User: The target is the methicillin resistance protein from a Bacillota bacterium, possibly just one domain of it.

Target sequence: MQSSLGAQELELIRLISDSQTPLSAREIVKLFGESHGLARTTVLTMLERLRKKGFLVRTEMEGIYHYASHVPKGEFLQGIVRNFVEKTLEGSLSPFMAYLTQEAKISDSDLAELKQLIADLEQQHSERKDK

Starting minibinder: DEIDKVIDAVEYNMLRLFDAAKKGGEESEGEVESIIKKIISPLSYHLSPDKLREAKRILRSLVSSLRKYSPKRAFRIFIANLRAILRLLQ

Predicted structure:
Amino acid sequence: MQSSLGAQELELIRLISDSQTPLSAREIVKLFGESHGLARTTVLTMLERLRKKGFLVRTEMEGIYHYASHVPKGEFLQGIVRNFVEKTLEGSLSPFMAYLTQEAKISDSDLAELKQLIADLEQQHSERKDK
Amino acid sequence: DEIDKVIDAVEYNMLRLFDAAKKGGEESEGEVESIIKKIISPLSYHLSPDKLREAKRILRSLVSSLRKYSPKRAFRIFIANLRAILRLLQ
């Protein structure tokens, strides 16, 4: 765990990451804030703090900001590697590759970090450079 | 409803204002002014003249504070000012 997150913050991240679509602050207030007795501005404070720490991505949709889950880059790659070792490496890298091609907007720095992740995985498997 | 849409728009544009004011620079002044107008416009349909003047005062003070203070302190001031503007809609 990169940074210390409170229980409510973890619960909020889980709720957002479970959503099929990005959520506006108003939707999050209804889904999360009301059950926890949190004011709208308290929810916004949590969202913006998590975004600044890299756990959430904020996007504009129809003139309103929406939030989606985004694990910090280092923790994102470590989580992906962990899941690959336990799940994906028993099958296929195709889901990982599909994610990359669907995003289309991979920055040069993100691409470099992904290349390093792949190199690290190949080293852990040793001998093979593959594929 | 209409008030929810106003609140969403105010929140969106105030977040944009925070980002623009923190960037600074001469070119950002036009952007800051444009965003302030986008916050005030929907408020003008829902606030009395006295409350609208208060909202304008809050926004001017906020921009000054955002440029003056560290990011952490500026964000706390931003949230307090957002809350103050939203309370004017009650």

Expert: Every structure and binding outcome here comes from computation, and nothing is measured.

User: What does I7V/D8S do to the starting binder?

Expert: It is predicted to weaken binding, so the start remains the baseline. In the first helix, I7 rests against the target's R40, while D8 forms salt bridges with R26 and R40 and touches I64. The variant has no reliable pose. Valine is shorter and serine is uncharged, so either substitution could be responsible.

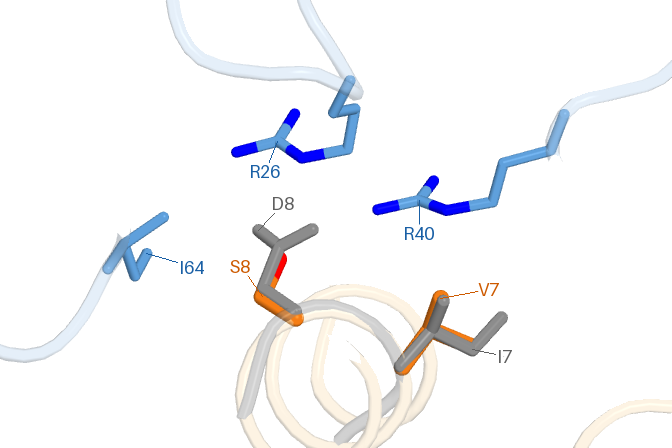
I7V/D8S overlaid on the baseline pose near R26, R40 and I64, with old side chains gray, new ones orange and target residues blue. Only one of the repeated predictions is pictured each time, with dashes for its possible hydrogen bonds; the text goes by what most predictions agree on, which may be fewer bonds.

User: What about L82Q, in the fourth helix?

Expert: Predicted binding weakens, and the substitution is dropped. L82 lies against the target's T41, whereas the glutamine variant cannot be placed with confidence. A polar amide is probably a poor replacement for leucine's nonpolar surface here.

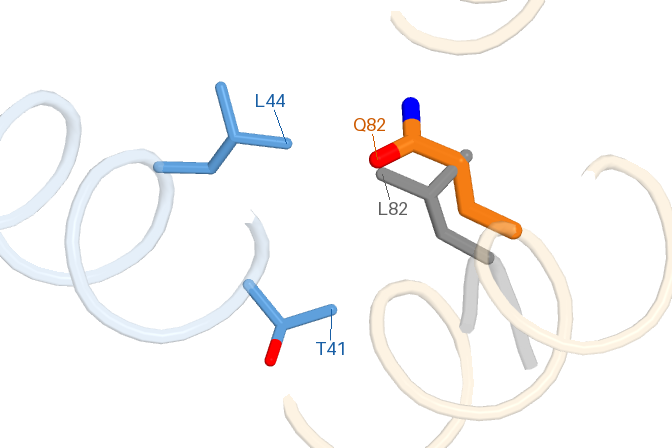
L82Q with the target's T41 and L44.

User: And E11R, in the first helix?

Expert: This is predicted to weaken binding, leaving the baseline unchanged. E11 forms a salt bridge with the target's R40 and contacts L44. The new pose is uncertain, but arginine would put a positive charge beside R40, plausibly turning attraction into repulsion.

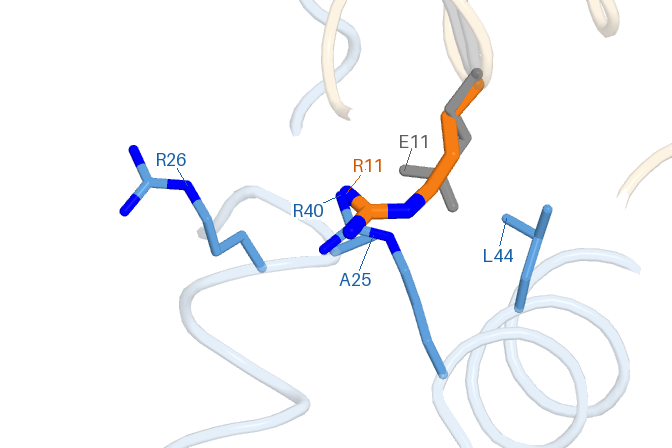
E11R overlaid on the baseline pose, with the target's A25, R26, R40 and L44.

User: How does L15A fare?

Expert: Weaker binding is predicted, so leucine stays. L15 sits against the target's E48 and Y65, and no dependable pose emerges without it. Alanine's methyl group is probably too small to fill that space.

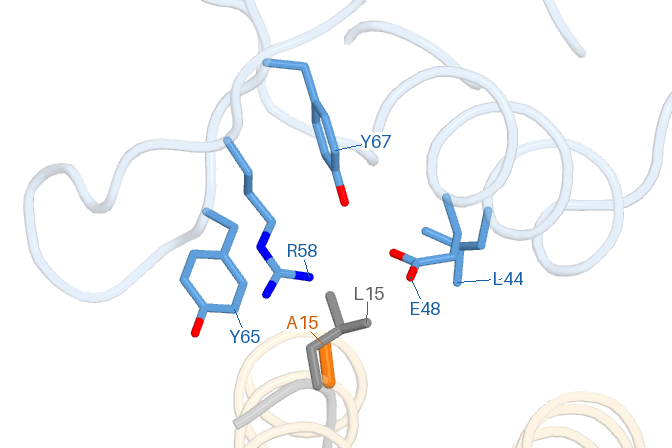
L15A among the target's L44, E48, R58, Y65 and Y67.

User: What happens with E11S?

Expert: It is predicted to weaken binding and is set aside, with no settled pose. Serine cannot form the salt bridge to the target's R40 and offers L44 little surface. Since a neutral residue also does worse, glutamate's own contacts seem to matter, beyond any repulsion from arginine.

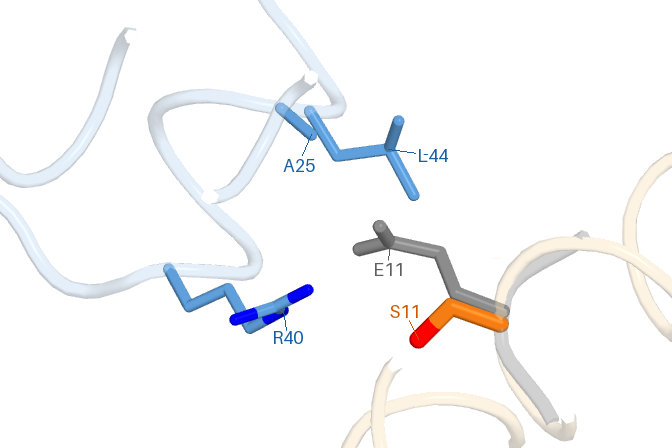
E11S overlaid on the baseline pose, with the target's A25, R40 and L44.

User: What about R16K, further along that helix?

Expert: R16K is predicted to strengthen binding and becomes the baseline. Lysine keeps the positive charge and the contact with the target's Y65. Elsewhere, the binder's Y12 gains a hydrogen bond to the target's E60, while D8 loses contact with I64. The slimmer side chain may let its neighbors settle differently.

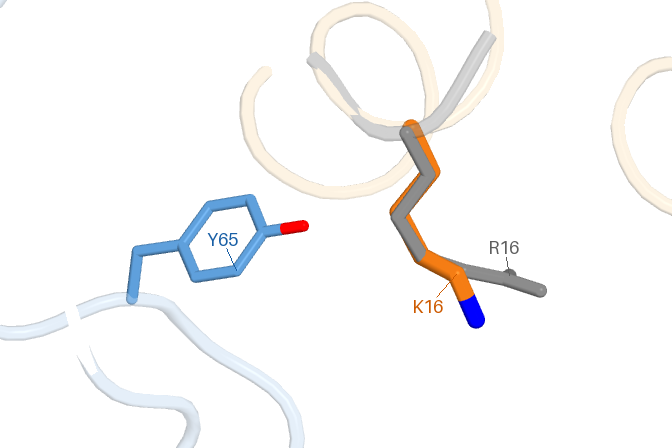
R16K beside the target's Y65.

User: What does D8E/E11W do?

Expert: Binding is predicted to weaken sharply, and neither substitution is kept. In the baseline, D8 pairs with the target's R26 and R40, and E11 with R40; the variant's placement is unreliable. Glutamate lengthens one acid, while tryptophan replaces the other with a bulky neutral ring. The latter fits the earlier losses at position 11, but the effects cannot be separated.

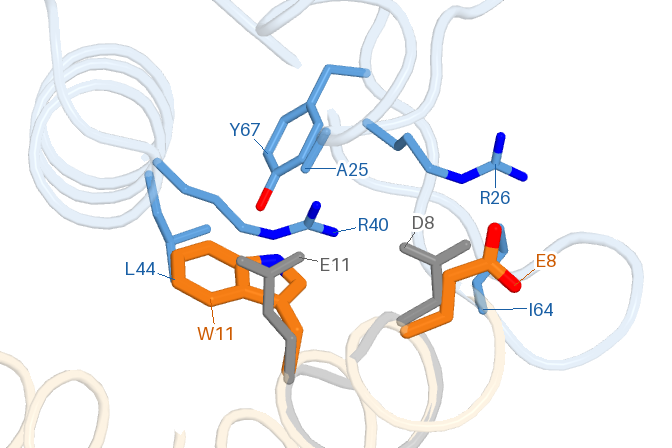
D8E/E11W overlaid on the baseline pose, with the target's A25, R26, R40, L44, I64 and Y67.

User: And D8H/F75N?

Expert: The prediction is much weaker binding, so the baseline stands. Histidine removes the charge that pairs with the target's R26 and R40. In the fourth helix, asparagine replaces a ring that covers the target's T45 and E48. No convincing pose results, and either loss could account for it.

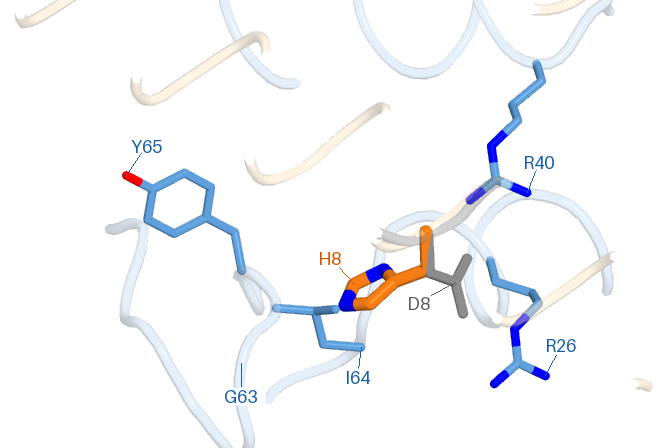
D8H overlaid on the baseline pose, with the target's R26, R40, G63, I64 and Y65.

User: What about L86G, near the end of the fourth helix?

Expert: It is predicted to weaken binding greatly and is discarded. L86 only grazes the target's R40 and T41, so its contacts hardly explain why the pose becomes uncertain. Glycine removes the side chain and favors helices poorly, which may destabilize the binder itself.

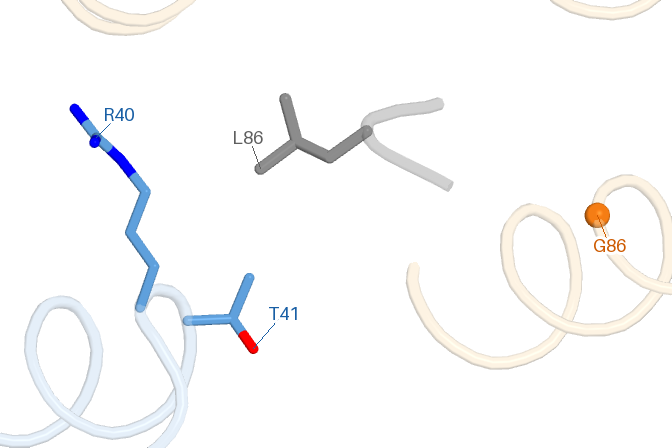
L86G overlaid on the baseline pose, with the target's R40 and T41.

User: How does I35L, in the second helix, turn out?

Expert: Stronger binding is predicted, and L35 joins the baseline. Neither residue makes steady contact with the target, so the interface offers no explanation. Leucine generally suits helices better than isoleucine and might support the fold.

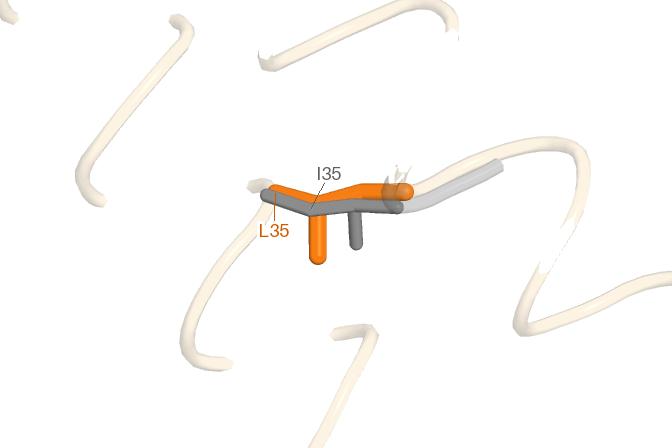
I35L, with no target residue close enough to draw.

User: What comes of D4E/Y12F/K72E/R83D?

Expert: Together they are predicted to strengthen binding, and all are carried forward. The longer E4 still touches the target's R26 and adds a salt bridge to R40. F12 keeps its contacts with the target's E60, G63, I64 and Y65 but loses the hydrogen bond to E60, which now pairs with the binder's K16. D83 still touches the target's T41, without arginine's hydrogen bond, and position 72 has no steady contact either way. The new salt bridges may outweigh the lost hydrogen bonds, though no single substitution can be credited.

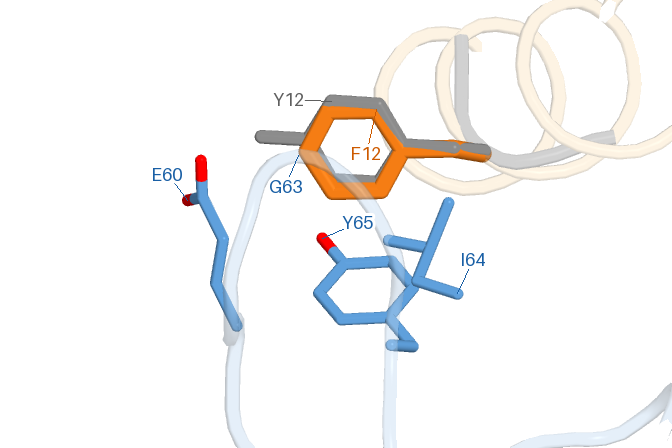
Y12F with the target's E60, G63, I64 and Y65.

User: And K16L?

Expert: Predicted binding weakens substantially, so lysine stays. Leucine still lies against the target's Y65 but cannot form the salt bridge to E60. That suggests nonpolar contact alone is insufficient here. Charge is probably not everything either, since lysine outperforms arginine in the earlier comparison.

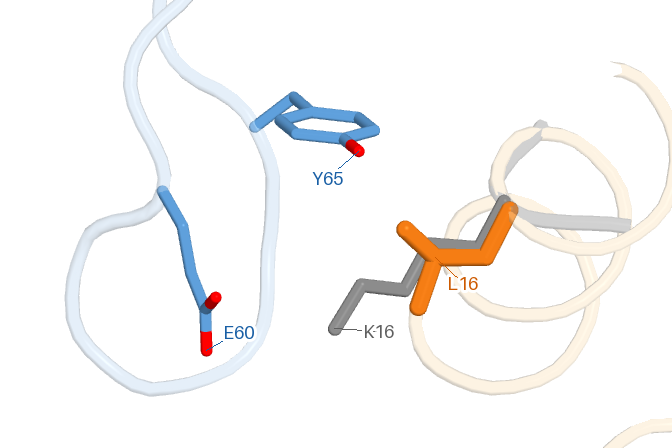
K16L with the target's E60 and Y65.

User: What does K5D/L86Y do?

Expert: The pair is predicted to strengthen binding and becomes the baseline. K5 has no steady target contact, whereas D5 forms a salt bridge with R26. Y86 settles against the target's R40 and T41, where leucine only brushes T41. The binder's E4 also gains a backbone hydrogen bond with R26. Both the added acid and the broader ring look suited to this arginine-rich patch, but their shares are unknown.

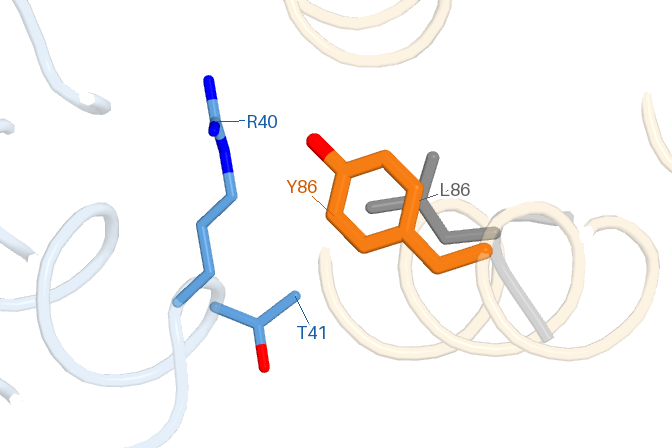
L86Y with the target's R40 and T41.

User: What about I36L, in the second helix?

Expert: Predicted binding is about the same, and the baseline is retained. Neither side chain makes steady contact with the target. The binder's I79 loses its contact with the target's L44, at no evident cost.

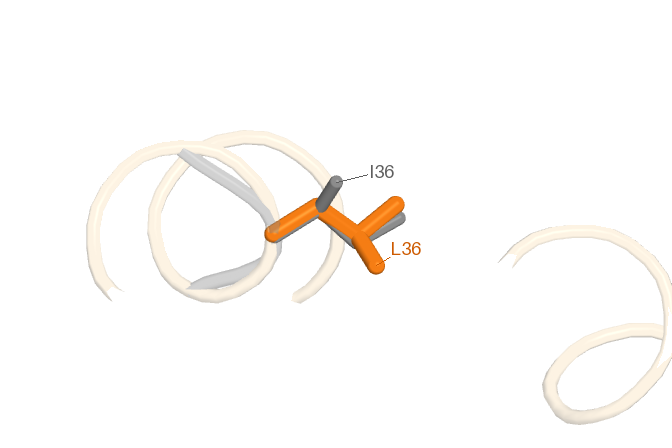
I36L, with no target residue close enough to draw.

User: And S64K, in the binder's third helix?

Expert: It is predicted to leave binding essentially unchanged and is not adopted. Neither serine nor lysine consistently touches the target, so the added charge apparently finds no partner there.

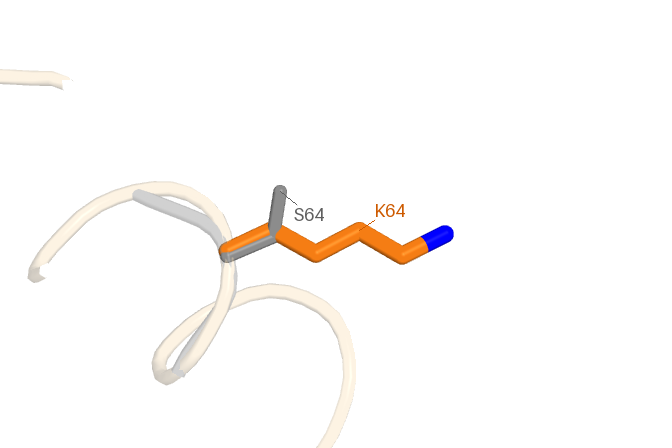
S64K, with no target residue close enough to draw.

User: What does A84E do?

Expert: No real change in binding is predicted, so alanine stays. Position 84 is in the fourth helix but has no steady target contact with either residue. An extra acid probably needs a positive partner within reach to help.

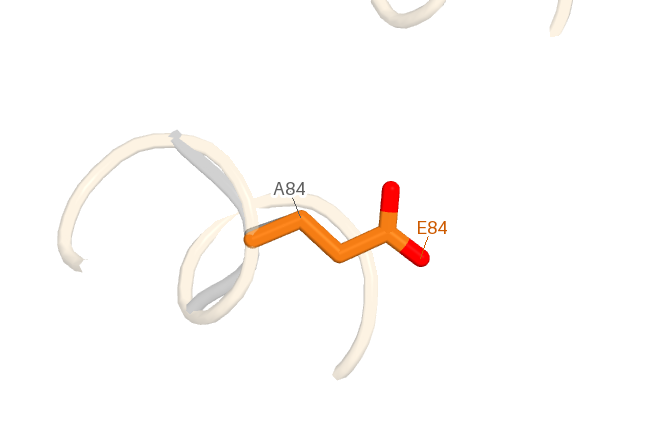
A84E, with no target residue close enough to draw.

User: Which design is best overall?

Expert: It is the baseline carrying D4E/K5D/Y12F/R16K/I35L/K72E/R83D/L86Y. It is predicted to bind far more strongly than the start, with a confidently modelled interface.

Final sequence: DEIEDVIDAVEFNMLKLFDAAKKGGEESEGEVESLIKKIISPLSYHLSPDKLREAKRILRSLVSSLRKYSPERAFRIFIANLDAIYRLLQ

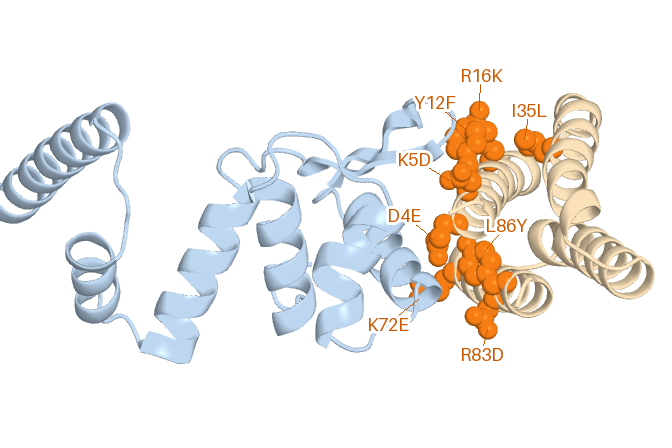
The whole final complex, with the target pale blue, the binder pale orange and side chains that differ from the start as orange spheres.

User: What does this target want from a binder?

Expert: The predictions favor acids along the binder's first helix, where E4, D5, D8 and E11 meet the target's R26 and R40, with I7 also against R40. Further along, they favor an aromatic ring at 12 against the target's E60 and G63 to Y65, leucine at 15 against E48 and Y65, and lysine at 16 pairing with E60. The binder's D19 pairs with the target's R58, though it is never varied.

On the fourth helix, the favored design uses large, mostly nonpolar side chains, F75, I79, L82 and Y86, to cover the target's R40, T41, L44, T45 and E48, with D83 also touching T41. Away from the interface, leucine is preferred at 35.

The predictions argue against losing the acid at 11, shrinking L15, making K16 nonpolar or L82 polar, and placing glycine at 86. Replacing D8 also looks risky, although it is only ever changed alongside another residue.